# Side-chain chemistry of a minibinder against a helicase-like domain

The site on this Capnocytophaga DNA2/NAM7 helicase-like C-terminal domain-containing protein poses a mixed chemical problem. Its helices present hydrophobic side chains amid polar and charged groups, and a 68-residue minibinder must cover the former without depriving the latter of partners. All structures and binding effects here are model predictions, not experimental results.

Target sequence: MVKGTKDKNEQEYIGESCWFDVVGNGSGDSQVINEEIELLKEKISGLRKTYLGDIYVISPFKAVADKCREALNNFENVQCGTIHTFQGKEADVVFLVLGSHPDKVGSRQWASSKPNMLNVALTRAKKRCYVIGNKELWSQQPYFSVMAETMQ

Starting binder: MDEEIKKIIFEFQKFFSKGGSEQDKLYAKFLKKLYEKKEEYSKETLEMLEEVKKNFKKELDKFLKKLQ

Predicted starting complex, target first:
Amino acid sequence: MVKGTKDKNEQEYIGESCWFDVVGNGSGDSQVINEEIELLKEKISGLRKTYLGDIYVISPFKAVADKCREALNNFENVQCGTIHTFQGKEADVVFLVLGSHPDKVGSRQWASSKPNMLNVALTRAKKRCYVIGNKELWSQQPYFSVMAETMQ
Amino acid sequence: MDEEIKKIIFEFQKFFSKGGSEQDKLYAKFLKKLYEKKEEYSKETLEMLEEVKKNFKKELDKFLKKLQ
Repeated sequence: MVKGTKDKNEQEYIGESCWFDVVGNGSGDSQVINEEIELLKEKISGLRKTYLGDIYVISPFKAVADKCREALNNFENVQCGTIHTFQGKEADVVFLVLGSHPDKVGSRQWASSKPNMLNVALTRAKKRCYVIGNKELWSQQPYFSVMAETMQ
Repeated sequence: MDEEIKKIIFEFQKFFSKGGSEQDKLYAKFLKKLYEKKEEYSKETLEMLEEVKKNFKKELDKFLKKLQ
């Protein structure tokens, strides 16, 4: 008989892997979308009520990753970075924070020129992958259109 | 695409669809949909699929050993 019948194997996290659709405003020339950062903080605060393990926050843009790190500096076991940061690492929960100033389609085209961003986000997440971003704008891009269909 | 690779991907997708975790099912669903649209994608996408095949083979082998 296995001891620890009340272990954390039944963790619900904050629900199924999904795309949290966020429509936000750009700020200056930055790829940071503050509404995405605020939702991320809200979700991680909720997640930390029952889950204390590792969380990875990944973004295509260094500026977004840096802003996430700044915003989450009070939380334990949270790492933020771009896809290069997480080579060979895994966590139960991964957030993909997309960013991208609404007027700067070129940045989205750049981030979606290869499937690597989504492949990393999906393979680093052992249990849950949550996407945060403007679903309408990003689903117009290669690979992200497929992700939007996948996370219906 | 290498026919051996296609077979491995197909078998792994069937396994994940029947008994894998929700995250494994999500990843397999994404890869299947991506593969269905491969004619629209670049050489880099095909290279990524080759790398995914390498990972799937290892995970499948590891799973099969657990069943013994």

Each candidate is made from, and compared with, the working design, which is the best so far and initially the starting binder. Substitutions always refer to the binder.

## 1. F30W/Y41F

F30, in helix 2, rests against target L118, L122, V146 and M147, while loop residue Y41 touches target Y143. In the mutant, predicted binding is preserved, and the working design stays. W30 keeps those contacts and adds packing and a hydrogen bond to the backbone at target Y143, but F41 disengages. Gain and loss may cancel.

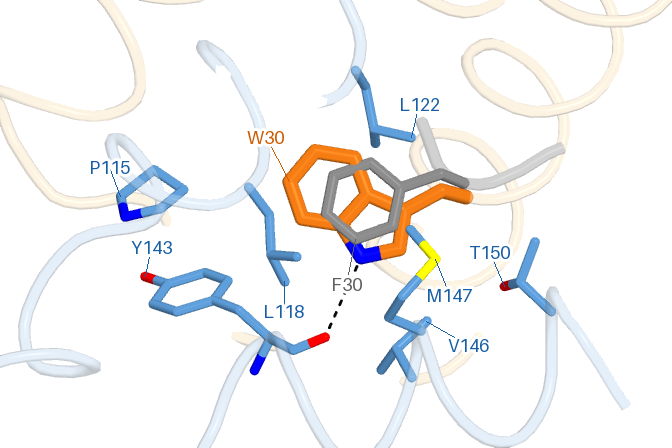
F30W near target L118, L122 and Y143, with the old side chain gray, the new one orange and target residues blue. Only one of the repeated predictions is pictured each time, with dashes for its possible hydrogen bonds; some don't hold up in repeat predictions, and the text doesn't count them.

## 2. A28S/K37R

In helix 2, A28 has no lasting target contact, while K37 touches target V146 and forms a salt bridge with E149. If we introduce A28S/K37R, what we see is looser predicted binding. The model cannot place this candidate reliably, so contacts offer no explanation.

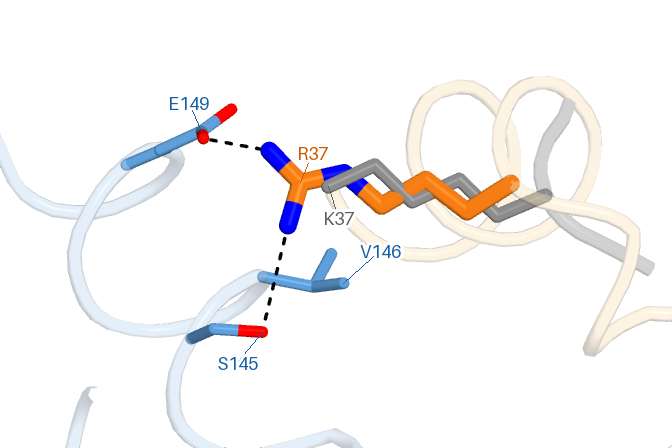
K37R beside target S145, V146 and E149.

## 3. Y27T/L34F

Y27 hydrogen-bonds to target N119 and lies against L122 and T123. Further along helix 2, L34 meets target Y143 and V146. After Y27T/L34F, the binder is predicted to hold on more loosely than the working design does. No dependable pose emerges; threonine may be too short, or phenylalanine too bulky.

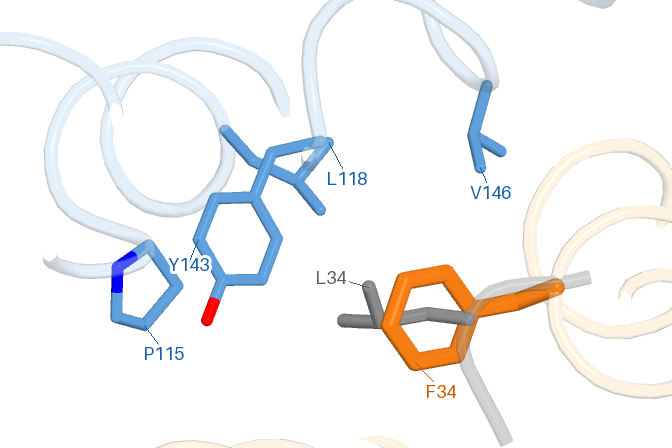
L34F near target P115, L118, Y143 and V146.

## 4. L26F/Y41A

L26, in helix 2, nestles against target L122, T150 and M151, and Y41 touches target Y143. Swapped into the working design, L26F/Y41A severely impairs predicted binding. The pose is uncertain, leaving crowding at 26 and the missing ring at 41 as possible causes.

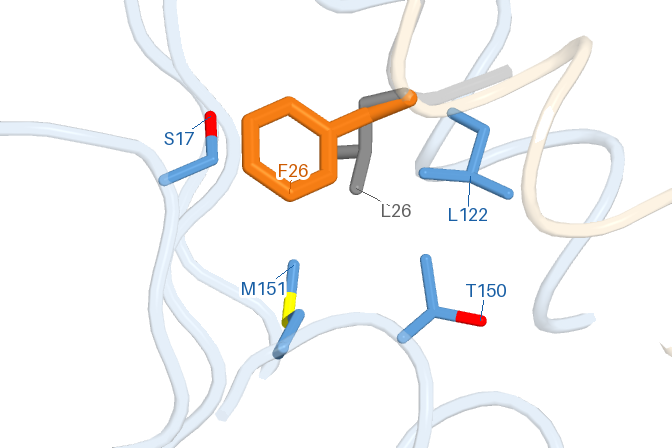
L26F among target S17, L122, T150 and M151.

## 5. Q23P/M48E

Q23, in helix 2, hydrogen-bonds to target S17 and the L122 backbone and touches A125, K126 and K127. M48, in helix 3, contacts target P115 and N119. The predicted verdict on this variant is a greatly impaired binder. It has no reliable pose, but proline cannot replace glutamine's hydrogen bonds and may disturb the helix.

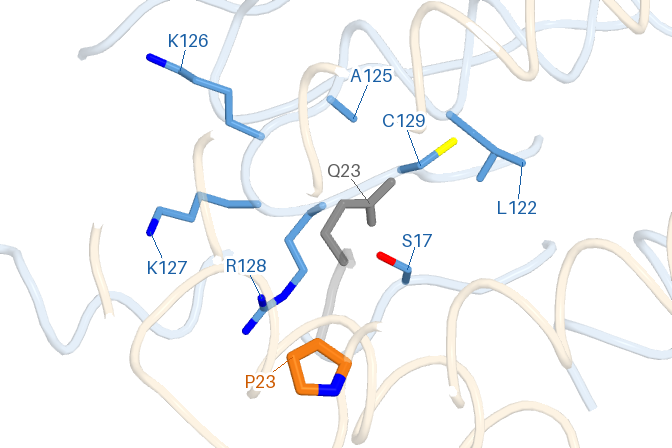
Q23P, laid onto the earlier design's pose, near target S17, L122 and A125.

## 6. Q23F/K37M

Q23 hydrogen-bonds to target S17 and the L122 backbone, and K37 pairs with target E149. In this model, Q23F/K37M appears to leave the binder far worse at binding. Its placement is unresolved. Both substitutions remove polar groups, so lost polar interactions are a plausible cause.

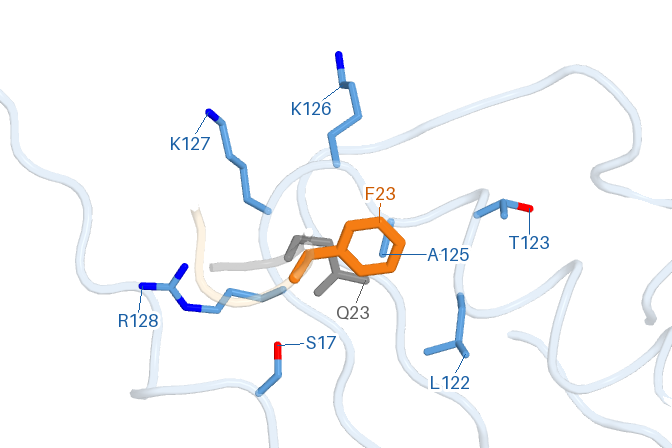
Q23F near target S17, L122, A125 and K126.

## 7. F30R/K33T

F30 covers the hydrophobic patch around target L118 and V146, and K33, a turn away, touches target E149 and T150. In the mutant, predicted binding is sharply diminished. No trustworthy pose results, though burying arginine's charge in that patch is probably costly.

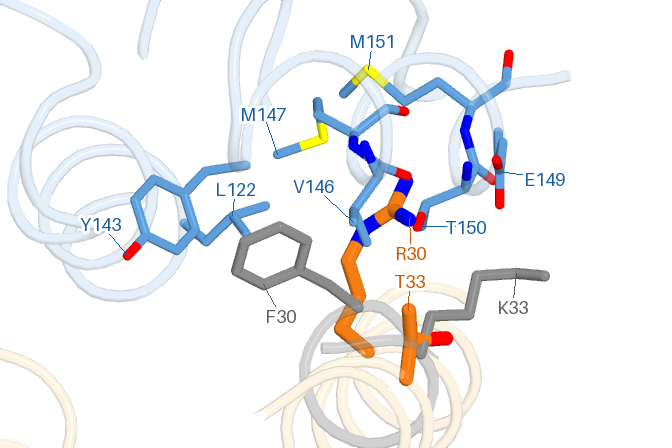
F30R/K33T, laid onto the earlier design's pose, near target L122, V146, E149 and T150.

## 8. K29N/K37R

K29, in helix 2, hydrogen-bonds to the target T150 backbone, and K37 meets target V146 and E149. If we introduce K29N/K37R, predicted binding holds steady, and the working design stays. N29 only grazes T150, and R37 keeps V146 without the salt bridge, so both polar links seem dispensable. K37R alone is therefore unlikely to explain candidate 2.

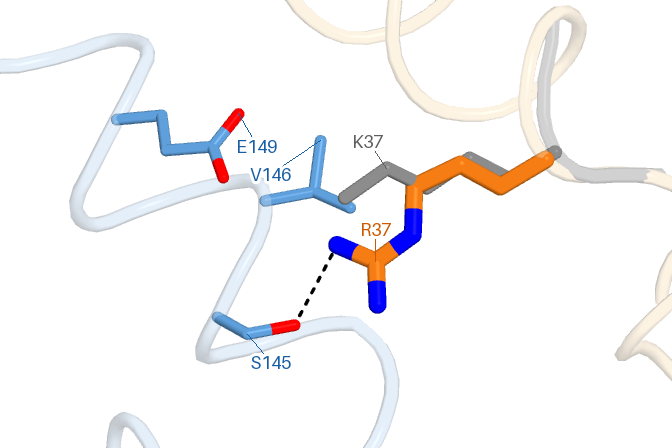
K37R with target S145, V146 and E149.

## 9. M48E/V52M

In helix 3, M48 lies against target P115 and N119, while V52 just brushes N119. After M48E/V52M, the binder is predicted to hold on far more tightly, and this candidate becomes the working design.

E48 touches target P115 and N116 and hydrogen-bonds to the N116 backbone. M52 takes over the packing against N119, and binder T45 gains contact with P115. The pair may work by adding a polar anchor while keeping N119 covered, though neither substitution is tested alone. M48E also appears in candidate 5, which points to Q23P as the likelier problem there.

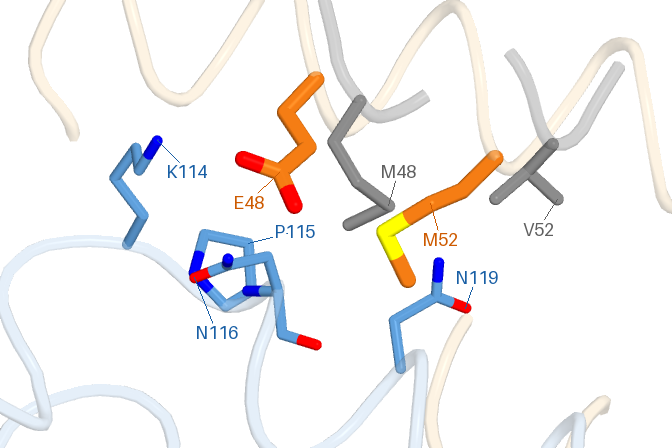
M48E/V52M beside target K114, P115, N116 and N119.

## 10. S17F/E48R

Binder S17, in helix 1, makes no steady contact, while E48 bonds to the target N116 backbone. Swapped into the working design, S17F/E48R greatly impairs predicted binding. The model settles on no clear pose. Arginine cannot accept hydrogen bonds as glutamate does and may repel target K114.

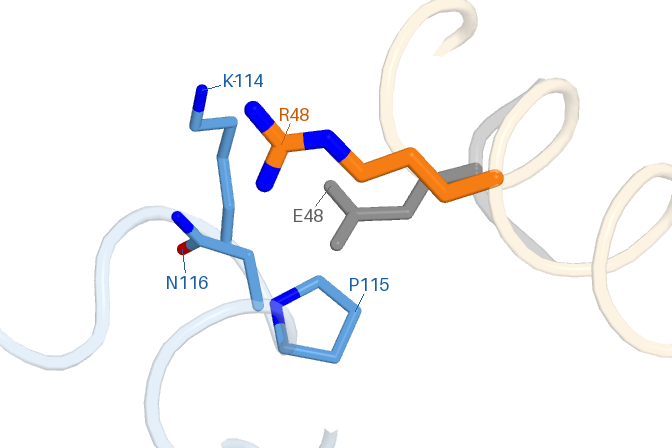
E48R, laid onto the earlier design's pose, near target K114, P115 and N116.

## 11. E22D/L34I

E22, in helix 2, sits near the like charge of target E16, and L34 contacts target Y143 and V146. The predicted verdict is a greatly impaired binder. D22 skims target R128, I34 retains leucine's partners, and binder E48 loses its bond to target N116. These modest shifts do not readily explain so large a drop.

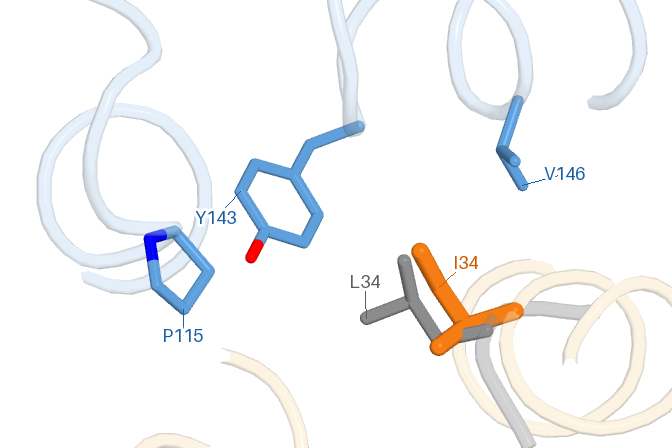
L34I against target P115, Y143 and V146.

## 12. Y27F/F30Y

Y27 hydrogen-bonds to target N119, and F30 occupies the hydrophobic patch. In this model, Y27F/F30Y appears to leave the binder much worse at binding. F27 keeps only target L122, while Y30 retains phenylalanine's contacts. Binder E44 and E48 lose target K114 and N116, respectively. Removing a bonded hydroxyl and adding one in nonpolar surroundings could both contribute.

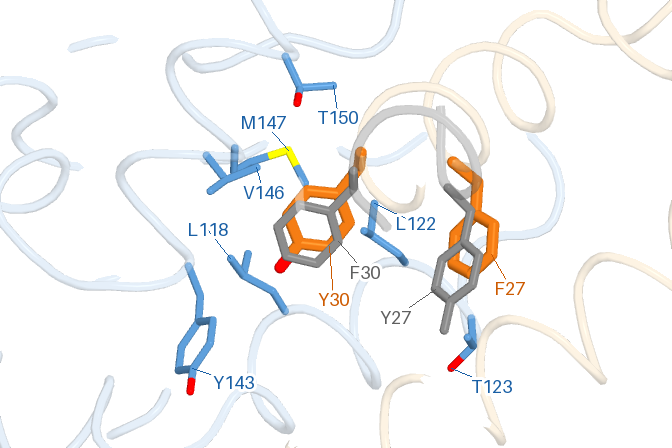
Y27F/F30Y among target L118, L122, T123, V146 and M147.

## 13. Y27I/E48F

Y27 and E48 hydrogen-bond to target N119 and the N116 backbone, respectively. In the mutant, predicted binding is diminished. The pose shifts: I27 touches only target L122, while F48 meets target P115, L118 and N119, with a backbone hydrogen bond to N119. Binder N55 gains bonds to target T123 and R124, but binder L26, K33 and Y41 lose packing. The new contacts apparently fail to repay the losses.

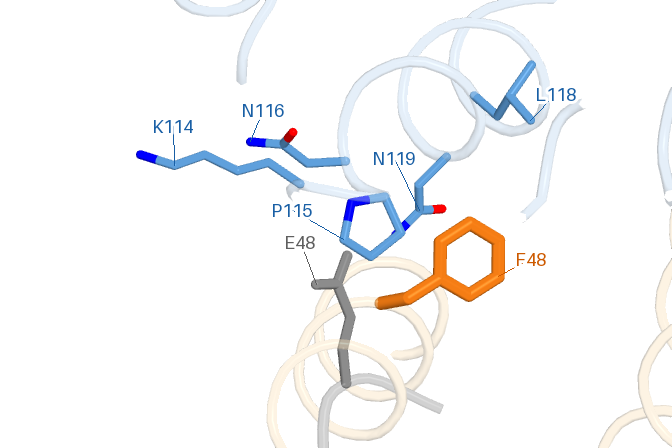
E48F near target P115, N116, L118 and N119.

## 14. T45W/E48W

In helix 3, T45 touches target P115 and hydrogen-bonds to Y143, while E48 engages target P115 and N116. If we introduce T45W/E48W, what we see is much looser predicted binding. W45 finds no stable partner, W48 rests on P115 and Y143, and binder M52 leaves target N119. The paired indoles are probably too bulky here.

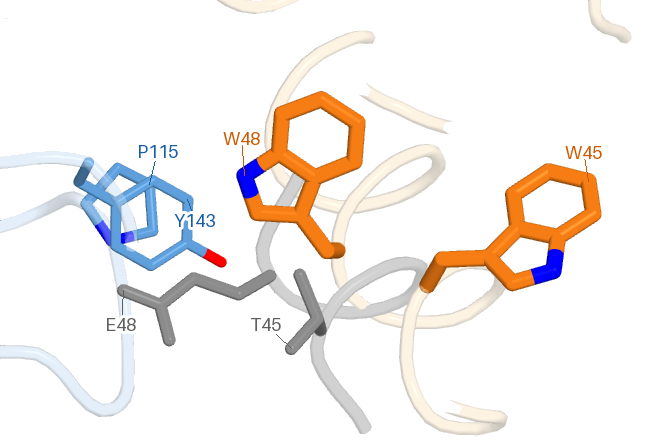
T45W/E48W near target P115 and Y143, with the old binder laid onto the new pose.

## 15. Q23K/K53L

Q23 now hydrogen-bonds to the target L122 backbone and touches A125 and K126. K53, in helix 3, has no regular target partner. After Q23K/K53L, the binder is predicted to hold on more tightly, and both substitutions enter the working design.

K23 bonds to the backbones of target L122 and A125 and lies along K126 and K127. Binder E22 gains hydrogen bonds to target S17, although binder L26, K29 and K33 give up some contacts. Lysine's ammonium group suits backbone carbonyls, making K23 the likelier contributor. L53 stays off the target, but an indirect effect remains possible.

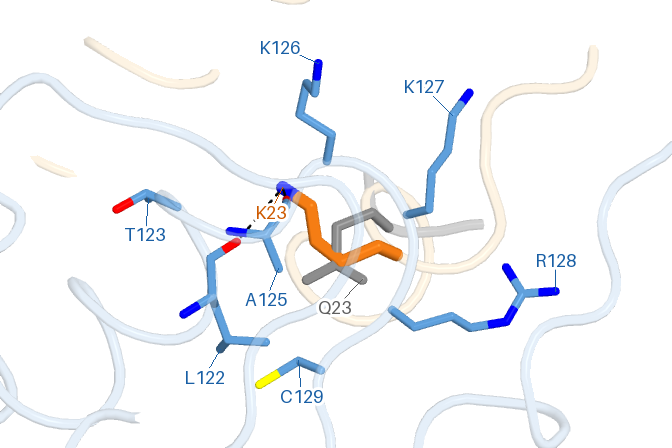
Q23K beside target L122, A125, K126 and K127.

## 16. F30H/M52Q

F30 sits on the hydrophobic patch, and M52 covers target P115 and N119. Swapped into the working design, F30H/M52Q strongly impairs predicted binding. H30 loses target L118. Q52 leaves P115 and hydrogen-bonds to N119, while binder Y27 loses its own bond to that residue. Both positions may prefer nonpolar bulk.

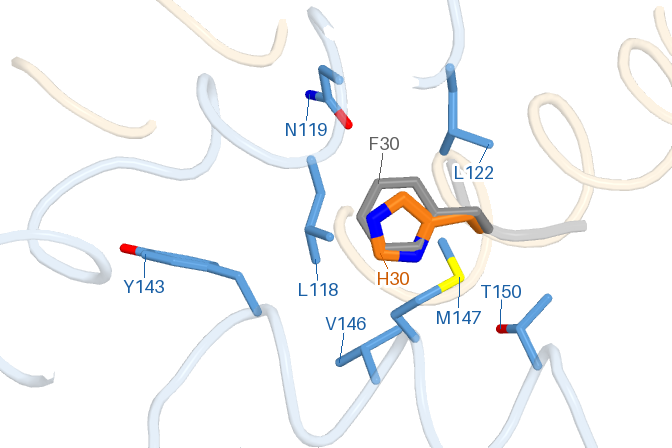
F30H among target L118, L122, V146 and M147.

## 17. E22H/E44W

E22, though near the negative charge of target E16, hydrogen-bonds to target S17 and forms a salt bridge with R128. E44, in helix 3, pairs with target K114. The predicted verdict is an impaired binder. H22 hydrogen-bonds to target E16 and S17, W44 makes no lasting contact, and binder K23 and T45 lose some packing. The missing salt bridges may outweigh any relief of repulsion.

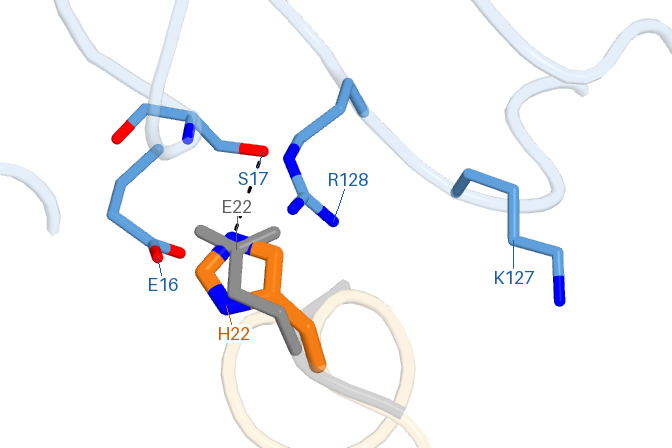
E22H with target E16, S17, K127 and R128.

## 18. Y27W/L34I

Y27 bonds to target N119 and packs against it, L122 and T123, while L34 meets target Y143 and V146. In this model, Y27W/L34I appears to leave the binder far worse at binding. Most contacts survive, and binder K37 regains target E149, though W27 no longer packs against N119 and binder T45 leaves target P115. Contacts explain little. L34I also occurs in candidate 11, so β-branching may suit this helical position poorly.

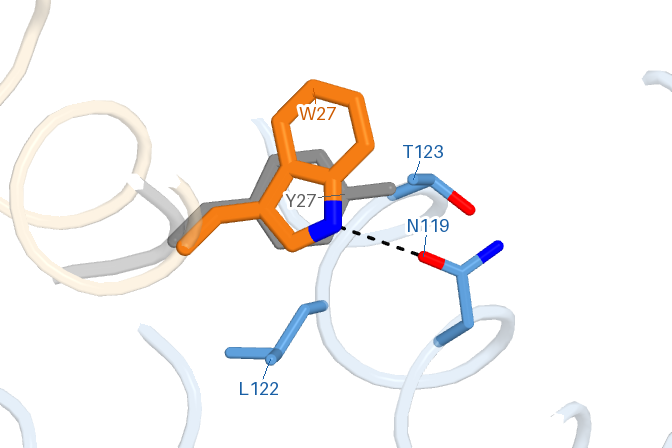
Y27W beside target N119, L122 and T123.

## 19. E22Y/T45F

E22 engages target S17 and R128, and T45 touches target P115 and Y143. In the mutant, predicted binding is greatly diminished. Y22 turns to target E90 and K126, while F45 extends onto target S113 and K114. Contacts elsewhere reshuffle, with binder K33 and K37 leaving target V146. Losing the R128 salt bridge or adding bulk at 45 may unsettle the fit.

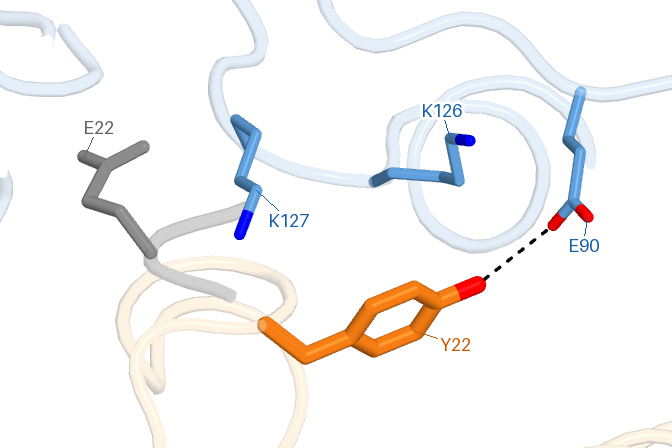
E22Y near target E90, K126 and K127, with the old binder laid onto the new pose.

## What the target wants

The best design overall is candidate 15, carrying Q23K/M48E/V52M/K53L. Its interface is confidently modelled, and its predicted binding is far better than the starting binder's.

Final sequence: MDEEIKKIIFEFQKFFSKGGSEKDKLYAKFLKKLYEKKEEYSKETLEELEEMLKNFKKELDKFLKKLQ

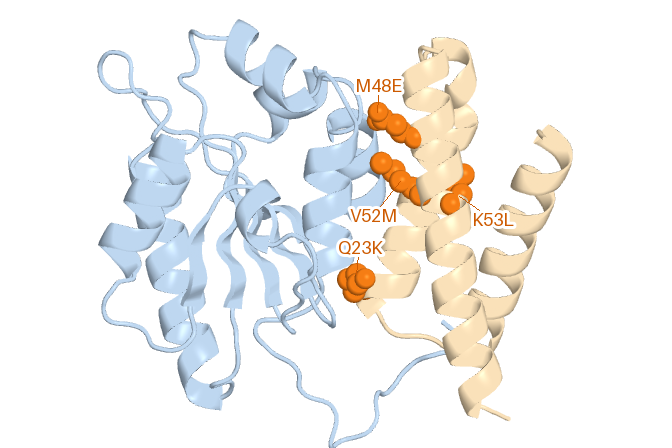
The whole final complex, with the target pale blue, the binder pale orange and side chains that differ from the start as orange spheres.

The predictions favor a hydrophobic face on binder helix 2, with F30 against target L118, L122, V146 and M147, flanked by binder L26 and L34 and by Y27, which hydrogen-bonds to target N119. Near the start of that helix, they favor lysine at 23 for the target's backbone carbonyls and glutamate at 22 for target S17 and R128. On helix 3, they favor glutamates at 44 and 48, both paired with target K114 in the final model, a small side chain at 45, and methionine at 52 over target P115 and N119. Binder positions 29 and 37 appear more tolerant.

Because substitutions come in pairs, these preferences are inferences. The predictions argue against polar or charged groups at 30, replacing tyrosine at 27, proline or phenylalanine at 23, isoleucine at 34, positive charge at 48, and large aromatics at 44, 45 or 48.